Nanobody variants against a CS domain-containing protein from Alveolata

Target sequence: MMGGKGGGMGGKGGGGGEDKDEVEKAAADGKYHWQQKGEEIQVRFPSETALTKKDVSVKFKRASLQVTVQGVIMLDGALKGTVEVDECTWCLAPGGTELQVMLTKQSEGDWASLMQ

Starting nanobody, numbered sequentially along the chain: QVQLQESGGGLVQPGGSLRLSCAASGYTFRRYIMNWVRQAPGEGREWVSGIRPRGSFTYYADSVKGRFTIARDNVKNTLYLLMDSLKSDDTAVYYCARYDKGGWLDDPDTYWGQGTQVTVSS

A model of the two together, with the target as the first chain:
Amino acid sequence: MMGGKGGGMGGKGGGGGEDKDEVEKAAADGKYHWQQKGEEIQVRFPSETALTKKDVSVKFKRASLQVTVQGVIMLDGALKGTVEVDECTWCLAPGGTELQVMLTKQSEGDWASLMQ
Amino acid sequence: QVQLQESGGGLVQPGGSLRLSCAASGYTFRRYIMNWVRQAPGEGREWVSGIRPRGSFTYYADSVKGRFTIARDNVKNTLYLLMDSLKSDDTAVYYCARYDKGGWLDDPDTYWGQGTQVTVSS
Repeated sequence: MMGGKGGGMGGKGGGGGEDKDEVEKAAADGKYHWQQKGEEIQVRFPSETALTKKDVSVKFKRASLQVTVQGVIMLDGALKGTVEVDECTWCLAPGGTELQVMLTKQSEGDWASLMQ
Repeated sequence: QVQLQESGGGLVQPGGSLRLSCAASGYTFRRYIMNWVRQAPGEGREWVSGIRPRGSFTYYADSVKGRFTIARDNVKNTLYLLMDSLKSDDTAVYYCARYDKGGWLDDPDTYWGQGTQVTVSS
């Protein structure tokens, strides 16, 4: 019963400065989708099987991210920018249908890509 | 010690509005996803809305989309739920909840407040 996919009524134009470029982007390899908004980035990893916390390993570092799902490395490498590690987190969508990773950027400003 | 204290509930007529607040203490509020969850009499808990640590991403159950707005103030360590266009089906005890990493509604590591009663009565 966790919140659904990204975007929602509460995300509508708060503060007046948001624009329509907050469209979610897909990774070239199809393994994840990502979206950035203000200081935050959401990375989604849809799953065909029901995930539990035991299936997931997420390692945050200031300039890198490693995500492993069910023993498979989904993402591992340098980020385009830097993050506040202790303000990064992750969760599972209801029913374990999706892993959601939230990054807090150290600075506002759009990243041209998630990874270097 | 994690503490979450909800307030702002009450009795309201259908179509009315309420603003719930949740005062958080005992942890670094801005580092956590925060959620509103409700429980109607005789029913299980239902997730209502969630908000990411810095407030840039918000999420809503289909049953409340367009009527409820979640917000947070990371300076005051307070979570909010603005409820508009209230219906009798919204009658419930409303809880704010802090999920730990990897958690969701039924995660044993979730911290809950004491709740505030919302009653929508015609």

All structures were predicted, and every binding outcome was computed from them rather than measured.

1. The first variant made R31N/F57E/Y59S in the starting nanobody, our initial template. In CDR1, Arg31 formed a salt bridge with target Asp86; in CDR2, Phe57 lay across target residues 35–37 and 40–42, and Tyr59 hydrogen-bonded to target Gln42. The variant showed far poorer predicted binding and was set aside. No reliable pose emerged. Putting a charge in place of a well-packed ring was a plausible cause, though the three substitutions could not be separated.

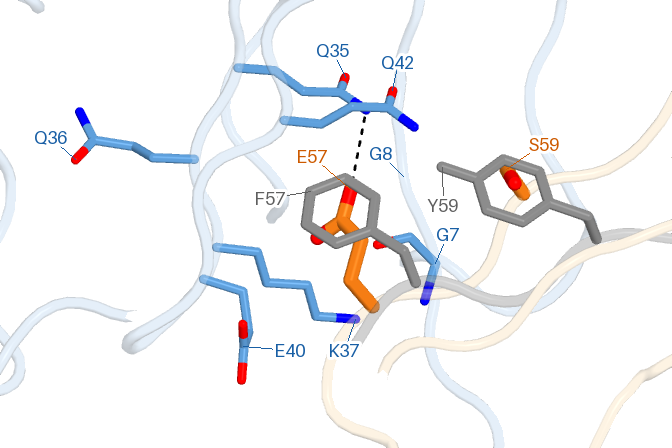
F57E and Y59S near target Gln35, Lys37, Glu40 and Gln42, with old side chains gray, new ones orange and target residues blue. Throughout, dashed lines are the polar contacts of just the one model drawn; the description keeps to bonds found in a majority of the models.

2. Next came R31N/P53A/K101L, one substitution in each CDR. Arg31 paired with target Asp86, Pro53 grazed target Glu40, Glu87 and Thr89, and Lys101 hydrogen-bonded to the backbone of target Cys88 while resting on Thr89. Per the model, the combination probably impaired recognition severely. The nanobody could not be placed with confidence. Losing two positive charges near an acidic patch may have contributed.

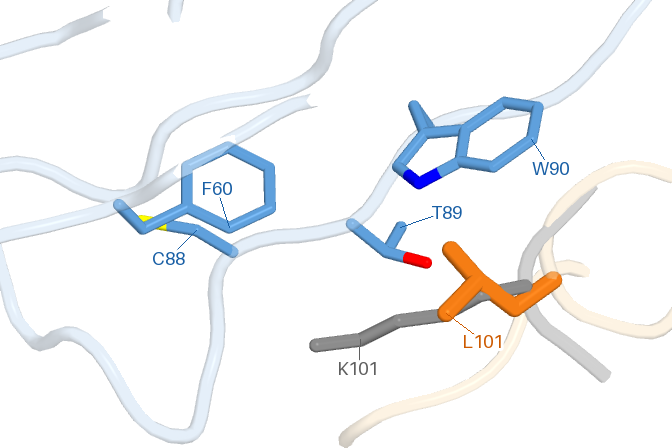
K101L beside target Cys88, Thr89 and Trp90.

3. G55R gave a long side chain to a CDR2 glycine whose backbone hydrogen-bonded to target Glu40. Introducing it lowered predicted binding, so glycine stayed. Arg55 only brushed Glu40, and the nanobody shifted, gaining contacts elsewhere but parting its Ile33 from target Thr89. The loop may have needed glycine's small size or backbone freedom.

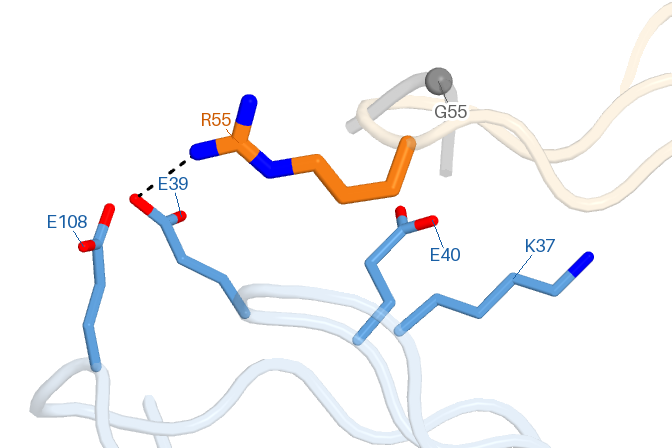
G55R near target Lys37, Glu39 and Glu40.

4. S56D replaced a CDR2 serine that hydrogen-bonded to target Glu40 and the backbone of target Lys37. Modelled binding remained comparable, and the template was unchanged. Asp56 hydrogen-bonded to the target backbone at Glu39 and Glu40, but sat near Glu40's negative charge, so attraction and repulsion may have cancelled.

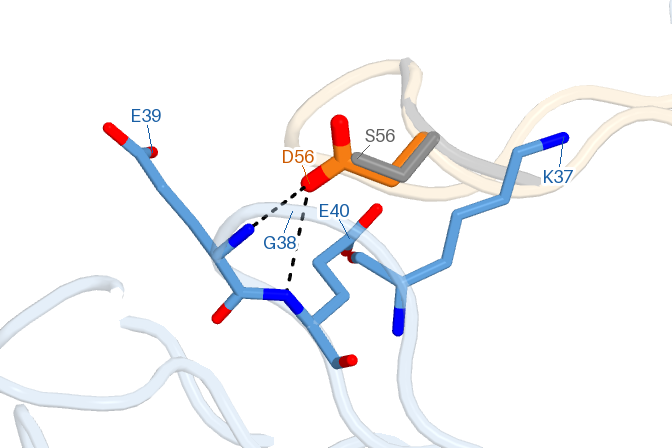
S56D with target Lys37, Gly38, Glu39 and Glu40.

5. R54E reversed the charge of a CDR2 arginine that formed salt bridges with target Glu39 and Glu87 and leaned against target Glu40 and Thr104. The predicted affinity trailed the template's by a wide margin. No dependable pose was found, probably because a carboxylate between two glutamates turned attraction into repulsion.

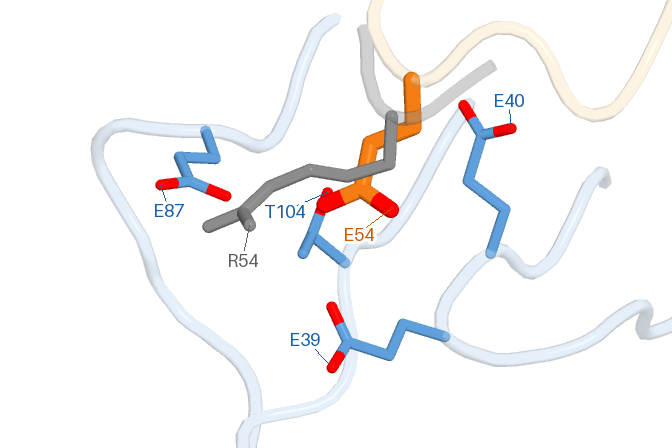
R54E with target Glu39, Glu40, Glu87 and Thr104.

6. F57D changed only the CDR2 ring that covered target Gln35, Gln36, Lys37, Glu40, Ile41 and Gln42. This variant showed much poorer computed binding, with no trustworthy pose. An aromatic ring can lie flat across strands, even those bearing polar residues. A short aspartate likely could not, and it also brought negative charge toward target Glu40.

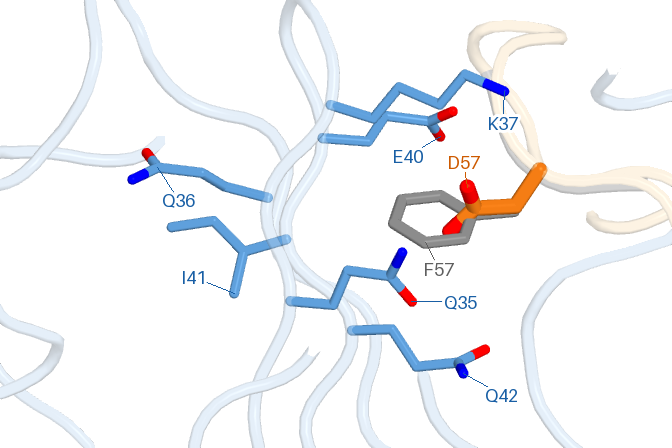
F57D laid onto the template's pose, with target residues 35–37 and 40–42.

7. I33M/F57N/L105M altered the same ring, along with CDR1 Ile33, which touched target Thr89, Cys91 and Met102, and CDR3 Leu105, which had no consistent partner. Per the model, recognition was probably badly impaired. The complex was too uncertain to show new contacts. Loss of the ring was again a suspect, though it was not isolated here.

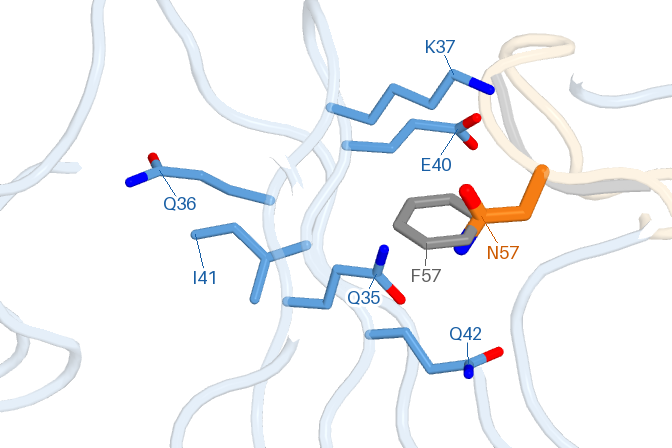
F57N superimposed on the template's pose, near target Gln35, Lys37, Glu40 and Gln42.

8. N35P/R54Y/F57Y replaced Asn35, which ended CDR1 without steadily touching the target, Arg54, which bridged target Glu39 and Glu87, and Phe57 on the target's strands. Introducing these sharply lowered predicted binding and left no credible pose. Position 57 stayed aromatic, but the lost salt bridges, a proline straining the nanobody's fold or the added hydroxyl could each have mattered.

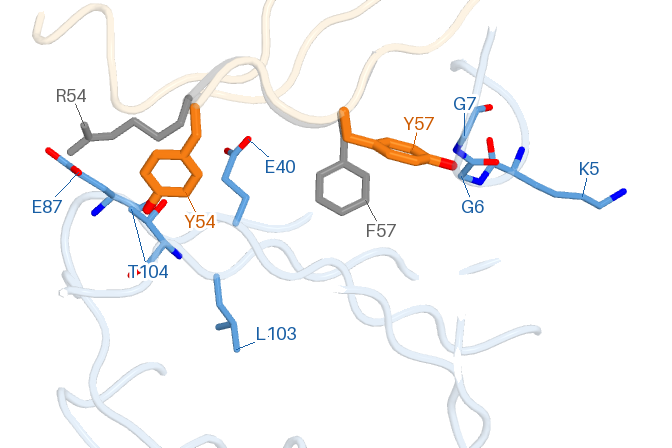
F57Y and R54Y laid onto the template's pose, with target Glu40, Glu87 and Thr104.

9. S56Q exchanged the serine that hydrogen-bonded to target Lys37 and Glu40 for a longer, neutral residue. Predicted binding improved, and this variant became the template. Gln56 lost the side-chain hydrogen bonds but kept the packing and the backbone bond to Glu40. As the pose moved, binder Arg54 settled against target Glu39, and binder Phe57 took over from Ile33 on target Met102. The benefit may have come from this reseating.

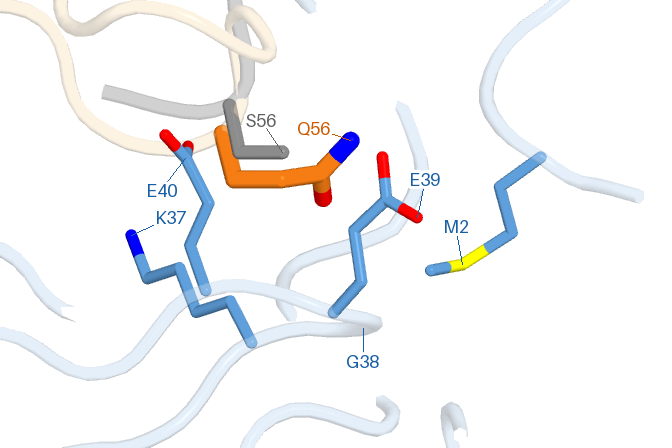
S56Q beside target Lys37, Gly38, Glu39 and Glu40.

10. F57D was then made in the Gln56 template, where the ring touched target Met102 as well as residues 35–37 and 40–42. Its expected affinity fell far below the template's, and its placement was unreliable. Aspartate apparently could not replace the ring's broad surface in this setting either.

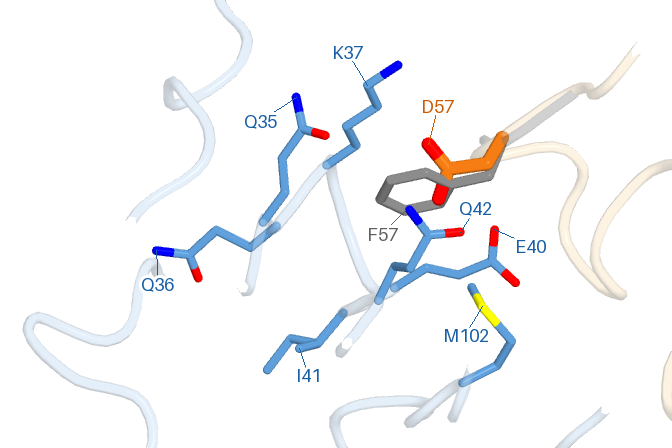
F57D overlaid on the template's pose, with target Lys37, Glu40, Gln42 and Met102.

11. F57Q put a neutral amide in place of the ring on that same target surface. The variant showed far poorer modelled binding, again without a convincing pose. Because glutamine carries no charge, this suggested that lost aromatic packing was damaging even without repulsion.

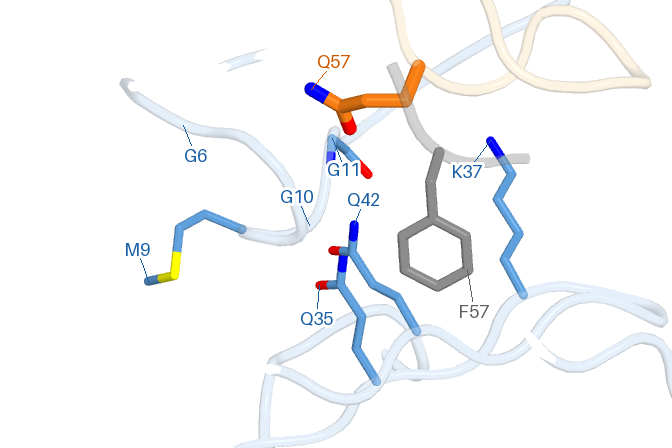
F57Q near target Gln35, Lys37 and Gln42.

12. I33A/Q56S/W104S shortened three side chains: Ile33 on target Thr89 and Cys91, Gln56 on target Lys37 and Glu40, and CDR3 Trp104 on target Leu92 and Gly96. Per the model, recognition was probably left intact, and the template stayed. Ala33 and Ser104 made no lasting contacts, and binder Asp109 lost its salt bridge to target Lys53. Binder Ser56 and Lys101 regained hydrogen bonds to the target backbone at Lys37 and Cys88, respectively, perhaps compensating.

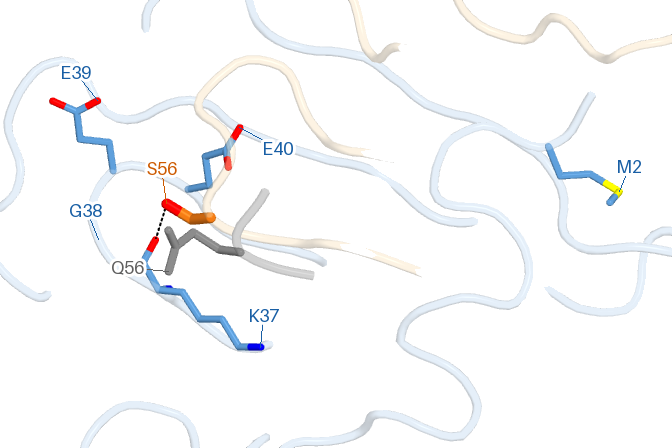
Q56S with target Lys37, Gly38, Glu39 and Glu40.

13. G55Y placed a ring at the CDR2 glycine, which by now only skimmed target Glu40. Introducing it greatly lowered computed binding, and no pose could be trusted. Together with G55R, this suggested that the glycine mattered more for loop shape or clearance than for direct contact.

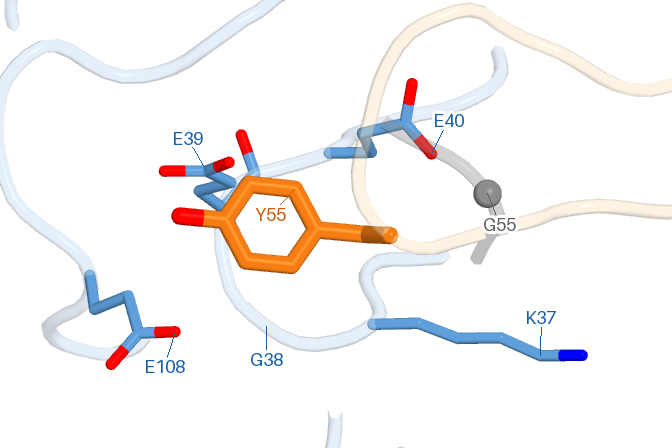
G55Y laid onto the template's pose, beside target residues 37–40.

14. R30N/P53T/W104R changed CDR1 Arg30, salt-bridged to target Glu87, Pro53, lightly touching target Glu40 and Thr89, and Trp104, resting on target Leu92 and Gly96. Predicted binding remained comparable, and none was carried forward. Asn30 lost the bridge, Thr53 stayed peripheral, and Arg104 lay against target Leu92 and Gly95. New backbone hydrogen bonds, from binder Phe57 to target Glu40 and binder Gly103 to target Leu92, may have offset the losses.

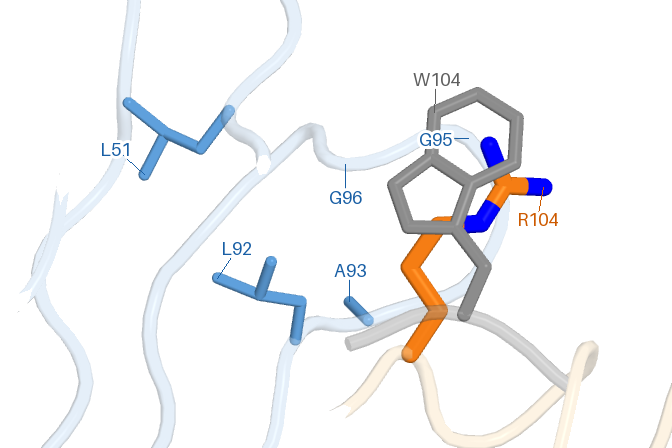
W104R near target Leu92, Gly95 and Gly96.

15. R52S trimmed a CDR2 arginine that hydrogen-bonded to target Gln100 and lay against target Met102. The predicted affinity exceeded the template's, so Ser52 joined Gln56 in a new template. The serine hydrogen-bonded to target Glu40, and binder Lys101 gained a backbone-to-backbone bond with target Trp90. A small polar residue may have let the loops sit more comfortably against the strands.

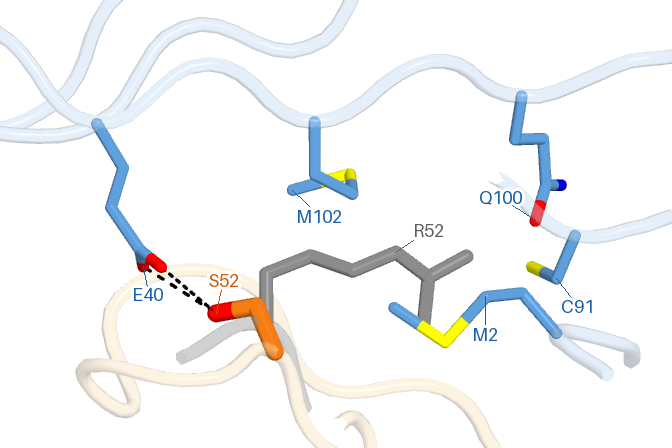
R52S with target Glu40, Gln100 and Met102.

16. Y59N/D100P/W104G spanned CDR2 and CDR3. Tyr59 hydrogen-bonded to target Gln42 and touched target Met2 and Gly7, Asp100 grazed target Thr89, and Trp104 now lay on target Met1. The variant showed better predicted binding and became the template. The new residues made little contact themselves, but binder Lys101 engaged target Cys88 and Thr89, and binder Gly102 took over the backbone bond to target Trp90. Proline and glycine may have reshaped CDR3, though no single substitution could be credited.

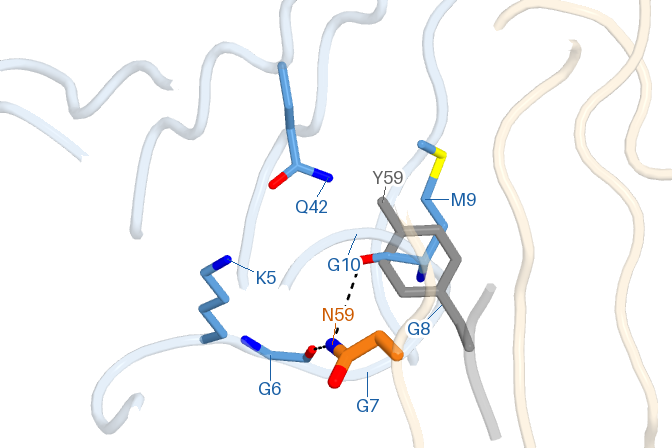
Y59N near target Gln42 and residues 5–10.

17. Q56G/N59Y/Y99F replaced Gln56, which lay against target Lys37 and Glu40, Asn59, which had no regular partner, and CDR3 Tyr99, which just reached target Cys91. Per the model, this probably impaired recognition. Tyr59 bonded to target Gln42 again and Phe99 met target Met2, but Gly56 kept only its backbone bond. Binder Pro53 and Arg54 also lost packing against target Met102 and Glu39, respectively, so a looser CDR2 may have outweighed the gains.

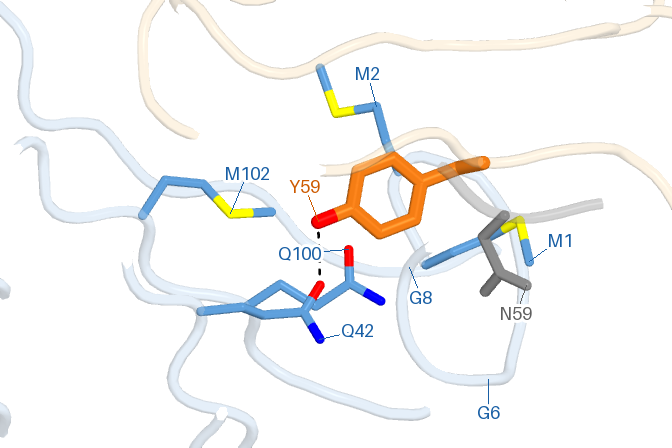
N59Y with target Gln42, Gln100 and Met102.

18. Y99W enlarged the CDR3 ring that scarcely touched target Cys91. Introducing it left predicted binding intact, and the template kept tyrosine. Trp99 did press against Cys91, but the contacts did not explain why this brought no clear benefit.

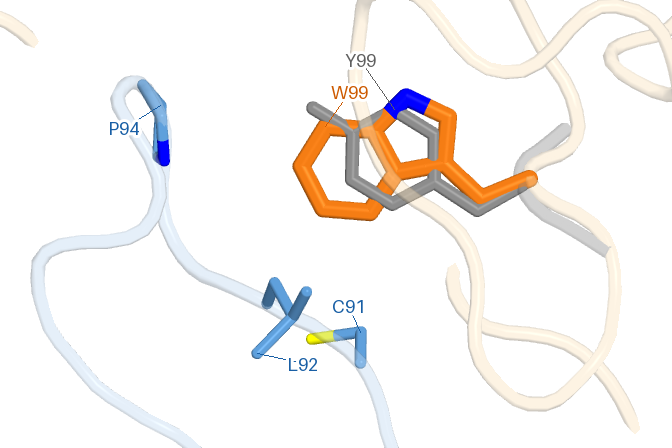
Y99W beside target Cys91, Leu92 and Pro94.

19. G102V added a branched side chain to the CDR3 glycine whose backbone paired with that of target Trp90. Modelled binding deteriorated, and glycine was retained. Val102 rested against Trp90, but the hydrogen bond was gone. Valine's bulk or restricted backbone probably kept the two main chains from aligning.

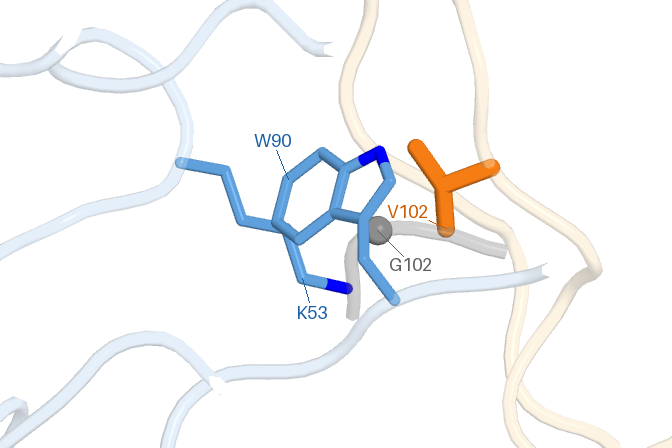
G102V near target Lys53 and Trp90.

The best design overall was variant 16, carrying R52S/S56Q/Y59N/D100P/W104G. It had a confidently modelled interface and was predicted to bind far better than the starting nanobody.

Its sequence: QVQLQESGGGLVQPGGSLRLSCAASGYTFRRYIMNWVRQAPGEGREWVSGISPRGQFTNYADSVKGRFTIARDNVKNTLYLLMDSLKSDDTAVYYCARYPKGGGLDDPDTYWGQGTQVTVSS

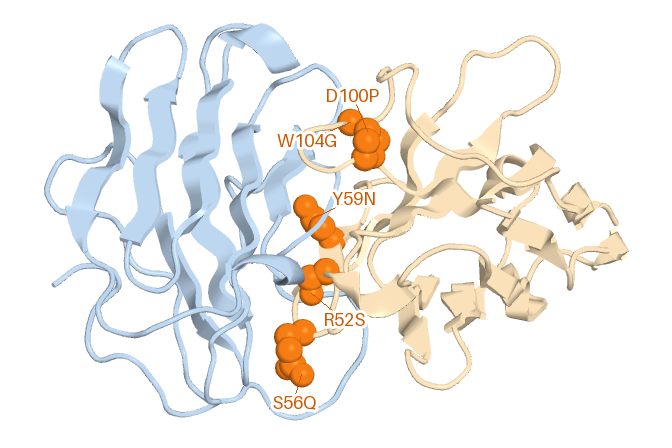
The whole final complex, with the target pale blue, the binder pale orange and the side chains that differ from the start as orange spheres.

So what did this target want from a binder? In CDR2, the predictions favored phenylalanine at 57, spread across the target's strands, and arginine at 54, between target Glu39 and Glu87. Around these, they favored a small polar serine at 52, glycine at 55 and glutamine at 56, all near target Glu40.

In CDR3, they favored bonds to the target's main chain. Binder Lys101 reached the backbone of target Asp86 and Cys88, while binder Gly102 and Gly103 paired with target Trp90 and Leu92. Salt bridges from binder Arg30 and Arg31 to target Glu87, and from binder Asp107 to target Lys53, added complementary charges. Binder positions 30, 33, 59 and 104 tolerated change in some combinations, and 99 accepted a larger ring. The predictions argued against an acid at 54, an acid or amide in place of the ring at 57, and bulky side chains at 55 or 102.